# Variants of a minibinder against a polymerase beta nucleotidyltransferase domain

The target was a bacterial polymerase beta nucleotidyltransferase domain-containing protein.

Target sequence: MNKTESDKERFDRYKKILLDIIYKELPNCKVYLFGSRARNDHSSGSDIDLAVDIGVRINFDKIYKIKDLIEETTIPLNVDLVDFQTATGAFREEIEKDGILWKN

Starting binder sequence: SPEEEETEEIIEFLMRFYEYYKENGGKGVSPEELKEIEELASELEDSELITDEQRQELFLLRRFVRKLLRA

Predicted structure:
């Protein structure tokens, strides 16, 4: 490794990459970070858990395309992408409780 | 259809696995089994043949399994 990048700087770079991909496909969506990183109880290898919300269910083909684009990046972490409108029960409550808005 | 029946059978297996192990924290399952479960669940999660509810359960199973693999 020839350069020093702080953990915060690295995560901010991942965030920008992810938002660029998501916003290109869903330009007016809300993106929420949830899970351990949103609760600040994560390790460096923890997943990046994202919920996207456009007010209605997102077409499956669109979600799948976004997931594919994310997988093509060099981000060395698992990135989960969930359509908030399909979330129910305790899982939906988790996202509502922990969610941190990345993009509006 | 035969494809839909196979998908339902695999999901049923995965959900029974999750139900059993989520209460005991994964006690008694090997990392090799966990990796196999994760791969299978990953393939099904991207399928158009499953409901949103099934997809959510597969997501939760995968998160559980990945947490165990990192422990």
């Amino acid at each position: 490794m020839n350069k020093t990048e702080s953990d915060k700087e690295r995560f901010d770079r991942y965030k920008k990459i992810l938002l660029d991909i998501i916003y290109k496909e869903l330009p007016n969506c809300k993106v929420y970070l949830f899970g351990s990183r949103a609760r600040n109880d994560h390790s460096s290898g923890s997943d990046i858990d994202l919920a996207v919300d456009i007010g209605v269910r997102i077409n499956f083909d669109k979600i799948y395309k976004i997931k594919d684009l994310i997988e093509e990046t060099t981000i060395p972490l698992n990135v989960d992408l969930v359509d908030f409108q399909t979330a129910t029960g305790a899982f939906r409550e988790e996202i509502e409780k922990d969610g941190i808005l990345w993009k509006n | 259809s035969p494809e839909e029946e196979e998908t339902e059978e695999i999901i049923e297996f995965l959900m029974r696995f999750y139900e059993y192990y989520k209460e005991n924290g994964g006690k008694g399952v090997s990392p090799e089994e966990l990796k196999e479960i994760e791969e299978l669940a990953s393939e099904l999660e991207d399928s158009e043949l499953i409901t949103d509810e099934q997809r959510q359960e597969l997501f939760l199973l995968r998160r559980f399994v990945r947490k165990l693999l990192r422990a």

All structures and effects on binding described here were computed rather than measured, and are at best plausible estimates.

## 1. Ser42 to Lys

Changing binder Ser42 to Lys was predicted to stabilize binding. The serine, in helix 2, had no lasting contact with the target, whereas the longer, positively charged lysine formed a salt bridge with target Glu71. Binder Arg62 also gained a salt bridge with target Asp80. This variant became the incumbent, the design on which further changes were made.

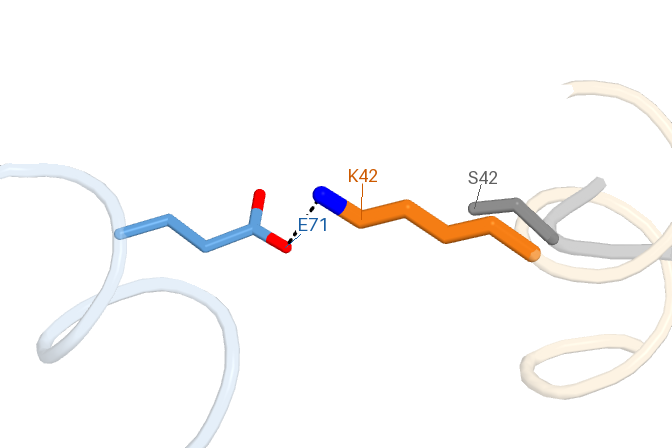
Ser42 to Lys beside target Glu71, with the old side chain in gray, the new one in orange and the target in blue. Here and below, any dashes link polar atoms that lie close in one sampled model; the description keeps to bonds found in a majority of the models.

## 2. Leu60 to Val

Upon changing binder Leu60 to Val, the complex was predicted to form far less readily. Both side chains rested against target Phe91 from helix 3, although binder Glu45 lost its salt bridge with target Lys67. The shorter, beta-branched valine may have suited the packing or the helix less well, but the contacts did not explain so large a loss.

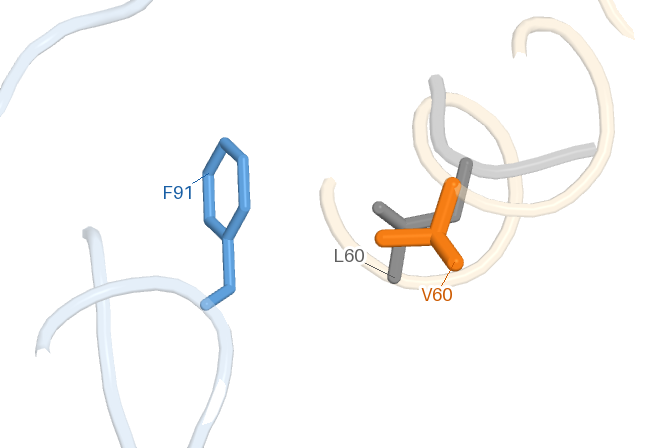
Leu60 to Val beside target Phe91.

## 3. Glu48 to Leu and Arg63 to Glu

The variant carrying Glu48 to Leu and Arg63 to Glu was predicted to bind far worse, and it could not be placed reliably on the target. In the incumbent, loop residue Glu48 lay against target Phe60 near the like-charged Asp61, and binder Arg63 paired with target Glu94. Reversing that arginine's charge plausibly introduced repulsion, but neither change was examined alone.

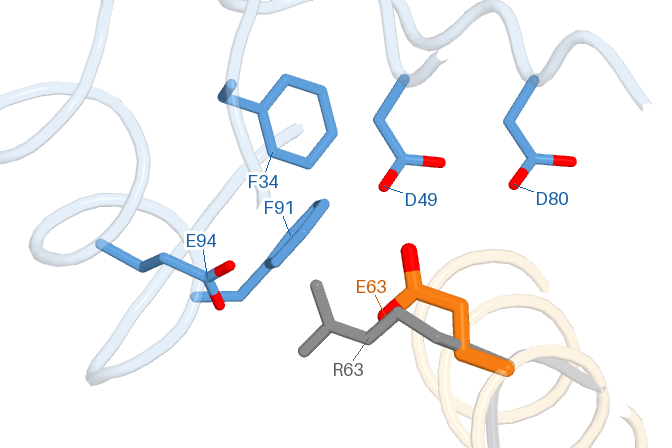
Arg63 to Glu, overlaid on the incumbent's pose, with target Phe34, Asp49, Asp80, Phe91 and Glu94.

## 4. Gln56 to Ser and Phe59 to Ala

The binder received Gln56 to Ser and Phe59 to Ala, and predicted binding was impaired. Ser56 kept the glutamine's contact with target Phe91 and its hydrogen bond to the backbone of target Thr88, and also bonded to that threonine's side chain. Ala59 still touched target Phe91 but no longer reached Phe34, Asp80 or Val82. Contacts shifted elsewhere too, with binder Lys42 and Glu45 losing their salt bridges. Removal of the aromatic ring was a possible cause, though not one tested in isolation.

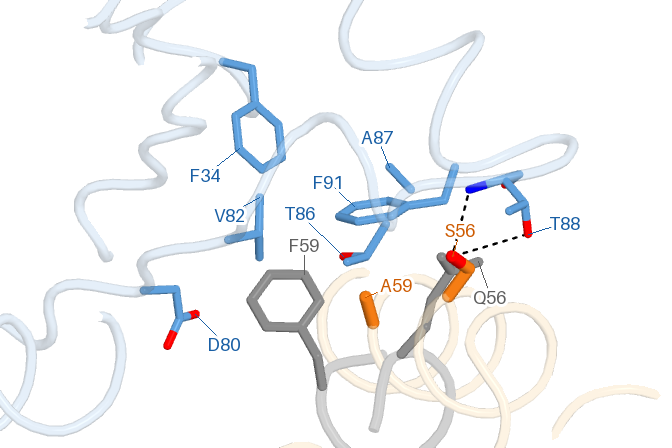
Gln56 to Ser and Phe59 to Ala among target residues including Phe34, Asp80, Val82, Thr88 and Phe91.

## 5. Leu60 to Trp

For binder Leu60 to Trp, the computed verdict was strong destabilization of binding. Leucine had packed against target Phe91, but tryptophan gave no dependable bound arrangement. Together with the valine result, this suggested that the site needed a particular size and shape as well as hydrophobicity.

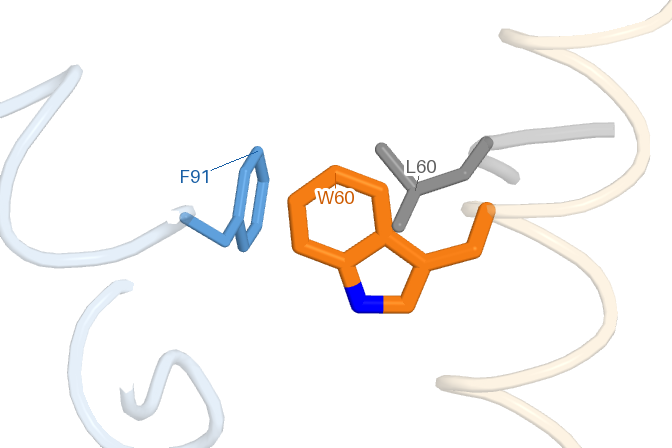
Leu60 to Trp beside target Phe91.

## 6. Arg62 to Tyr

Upon changing binder Arg62 to Tyr, the complex was expected to form far less readily. The arginine, in helix 3, had paired with target Asp80, whose charge a neutral tyrosine could not balance. The variant's position on the target was too uncertain for new contacts to be assigned.

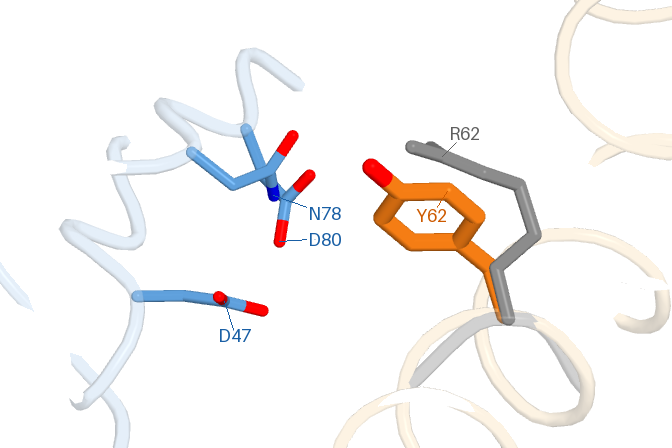
Arg62 to Tyr, overlaid on the incumbent's pose, with target Asp47, Asn78 and Asp80.

## 7. Phe59 to Ile

The Phe59 to Ile variant was predicted to bind worse. Isoleucine retained the packing against target Val82 and Phe91 but lost that against Phe34 and Asp80. A new salt bridge between binder Arg63 and target Asp49 did not make up the difference. As with alanine, a smaller side chain apparently covered this patch less well than the broad ring.

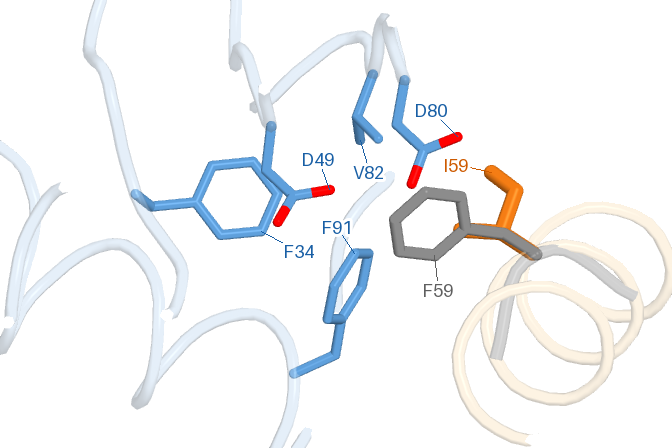
Phe59 to Ile with target Phe34, Asp49, Asp80, Val82 and Phe91.

## 8. Glu45 to Ala

Binder Glu45 was changed to Ala, and an impairment of modelled binding followed. The salt bridge from this helix 2 position to target Lys67 gave way to a glancing contact with target Tyr64. Binder Asp46 also parted from Lys67, and binder Arg62 from target Asp80, so the cost may have been spread across the interface.

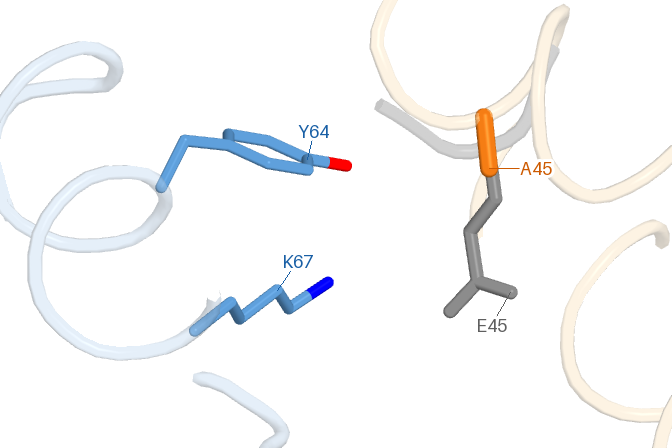
Glu45 to Ala with target Tyr64 and Lys67.

## 9. Asp52 to Tyr

Changing binder Asp52 to Tyr was predicted to destabilize binding greatly. The aspartate, in helix 3, had formed a salt bridge with target Arg57 and touched target Thr86. Tyrosine lay against both but offered no charge, which suggested that packing could not replace the ionic pairing. Binder Arg62 again lost its bridge to target Asp80.

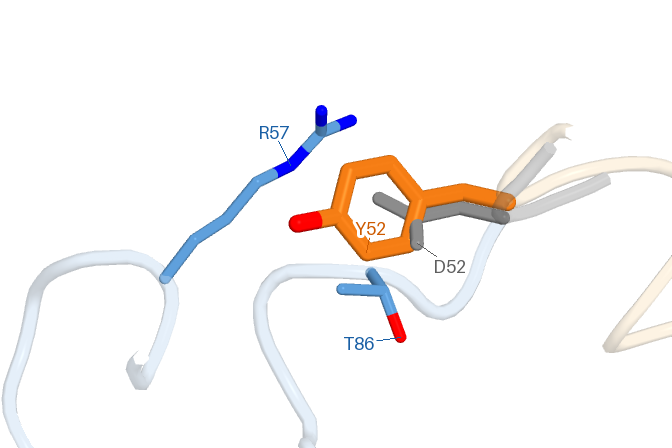
Asp52 to Tyr with target Arg57 and Thr86.

## 10. Arg62 to Val

Upon changing binder Arg62 to Val, the complex was computed to form far less readily. Valine could not reproduce the salt bridge with target Asp80, and no trustworthy placement emerged. With aromatic and small aliphatic replacements both faring badly, the position appeared to prefer a long, basic side chain.

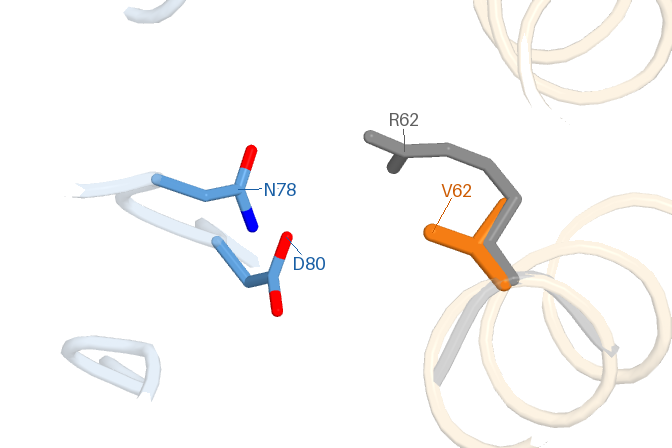
Arg62 to Val, overlaid on the incumbent's pose, with target Asn78 and Asp80.

## 11. Arg66 to Asn

The Arg66 to Asn variant was predicted to bind far worse, and its bound geometry remained unresolved. From helix 3, the arginine had lain against target Asp47 and Asn78 and formed a salt bridge with the former. Asparagine probably lacked both the reach and the charge for this acidic region.

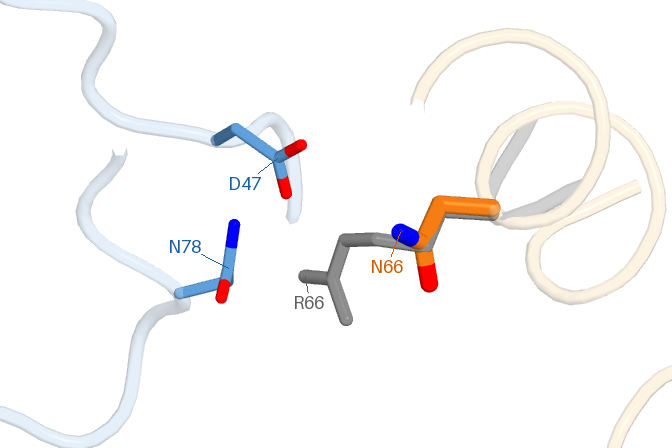
Arg66 to Asn, overlaid on the incumbent's pose, with target Asp47 and Asn78.

## 12. Glu45 to Arg and Arg70 to Asn

The binder received Glu45 to Arg and Arg70 to Asn, and predicted binding was severely impaired. Arg45 brought a positive charge close to target Lys67 and paired with target Glu71, which binder Lys42 no longer engaged. Asn70, late in helix 3, lost the arginine's salt bridge with target Asp47. Either change, or both, could have been responsible.

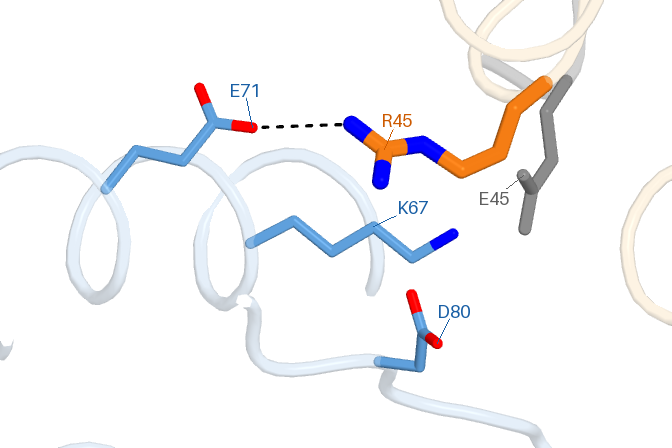
Glu45 to Arg with target Lys67, Glu71 and Asp80.

## 13. Asp46 to Arg

For binder Asp46 to Arg, the computed verdict was stabilization of binding. This helix 2 position stayed against target Tyr64 but exchanged a salt bridge with target Lys67 for one with Asp68, a pairing that the long arginine may have made more favorably. Binder Glu45 also left Lys67 and gained a backbone hydrogen bond with Tyr64.

The improvement came even though binder Phe59 lost target Phe34 and binder Arg62 lost target Asp80, so those contacts alone were unlikely to explain the earlier losses at positions 59 and 62. The variant, carrying Lys42 and Arg46, became the incumbent.

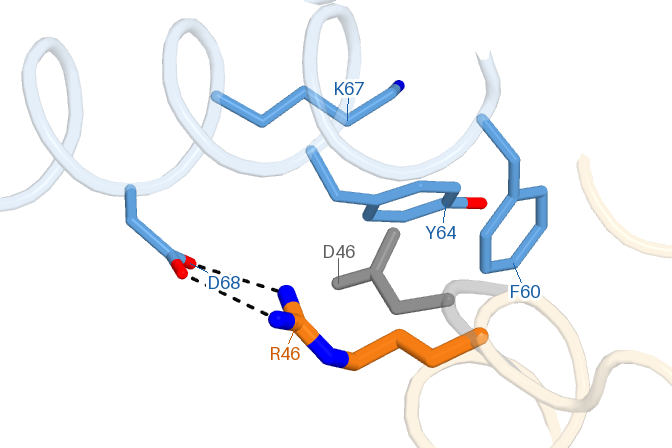
Asp46 to Arg with target Phe60, Tyr64, Lys67 and Asp68.

## 14. Arg55 to Lys and Arg70 to Met

Upon changing binder Arg55 to Lys and Arg70 to Met, the complex was predicted to form far less readily, with no well-defined orientation. Arg55 had rested on target Phe60 despite the like charge of nearby target Arg57, and Arg70 had paired with target Asp47. Lysine altered the shape at the first site and methionine removed the charge at the second, but their effects could not be separated.

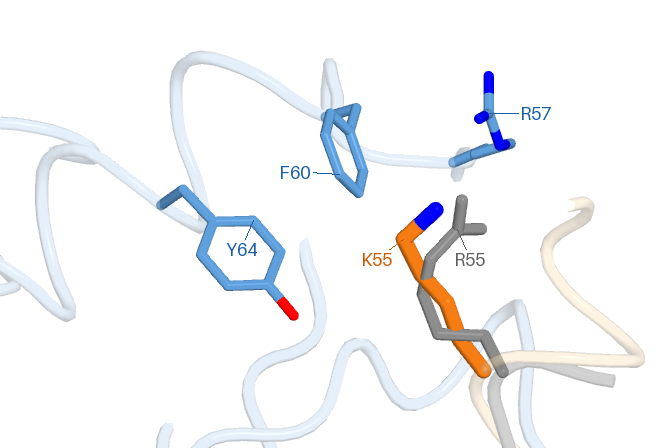
Arg55 to Lys with target Arg57, Phe60 and Tyr64.

## 15. Lys42 to Ile

The Lys42 to Ile variant was expected to bind worse. The salt bridge with target Glu71 disappeared, and isoleucine, like the original serine, found no stable partner. Meanwhile, binder Arg62 replaced Arg66 in pairing with target Asp80. The result supported a role for positive charge at position 42.

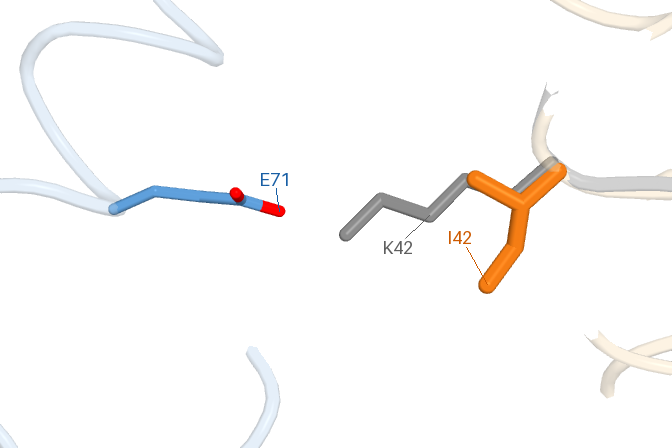
Lys42 to Ile beside target Glu71.

## 16. Gln56 to Ile and Arg70 to Thr

The binder received Gln56 to Ile and Arg70 to Thr, and a large impairment of modelled binding followed. Ile56 touched target Thr86 and Phe91, but its side chain could not hydrogen-bond to the Thr88 backbone, and binder Thr70 did not engage target Asp47. Binder Glu45 regained its bridge to target Lys67. The lost polar contacts presumably outweighed such gains, though each change's share was unknown.

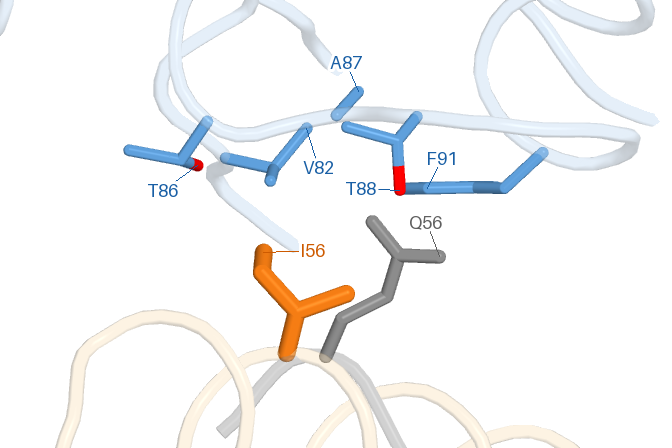
Gln56 to Ile with target Val82, Thr86, Ala87, Thr88 and Phe91.

## 17. Tyr21 to Val and Ala71 to Gln

Changing binder Tyr21 to Val and Ala71 to Gln was predicted to stabilize binding. Neither position 21, in helix 1, nor position 71, at the C terminus, made sustained contact with the target before or after. The contacts therefore did not explain the gain, and neither change could be credited alone. Both were carried forward.

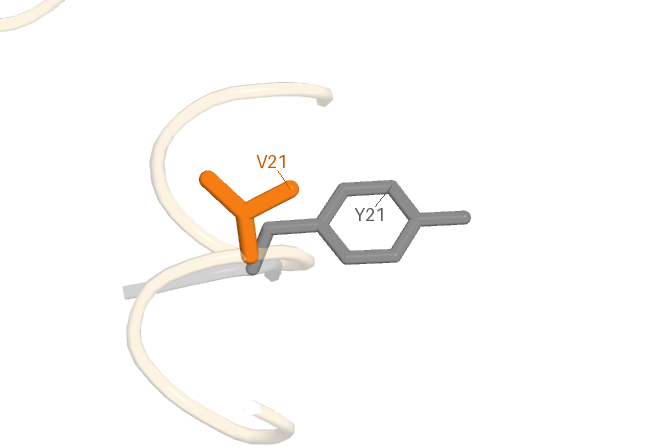
Tyr21 to Val, with no target residue near enough to be drawn.

## Final design and the target's preferences

The best design combined Ser42 to Lys, Asp46 to Arg, Tyr21 to Val and Ala71 to Gln. It was predicted to bind far better than the starting binder, with a confidently modelled interface.

Final binder sequence: SPEEEETEEIIEFLMRFYEYVKENGGKGVSPEELKEIEELAKELERSELITDEQRQELFLLRRFVRKLLRQ

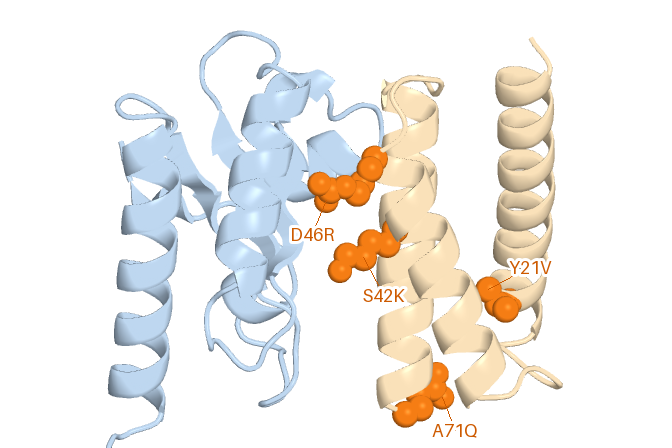
The final complex, with the target in pale blue, the binder in pale orange and side chains that differ from the start as orange spheres.

The predictions favored a hydrophobic center on binder helix 3, with an aromatic Phe59 against target Val82 and Phe91, and Leu60 against Phe91. Around it they favored an acidic Asp52 facing target Arg57, and arginines at binder positions 62 and 66 near the acidic patch of target Asp47 and Asp80. On helix 2 they favored Lys42 opposite target Glu71, Arg46 opposite target Tyr64 and Asp68, and glutamate at position 45.

The best design also kept Glu48 and Arg55 against target Phe60, Gln56 bonded to target Thr88, Arg63 paired with target Glu94 and Arg70 paired with target Asp47. Evidence for these came only from combined changes and was less certain.

The predictions argued against shrinking binder Phe59, replacing Leu60 with a smaller or bulkier residue, and removing the charge at binder positions 42, 45, 52, 62 or 66.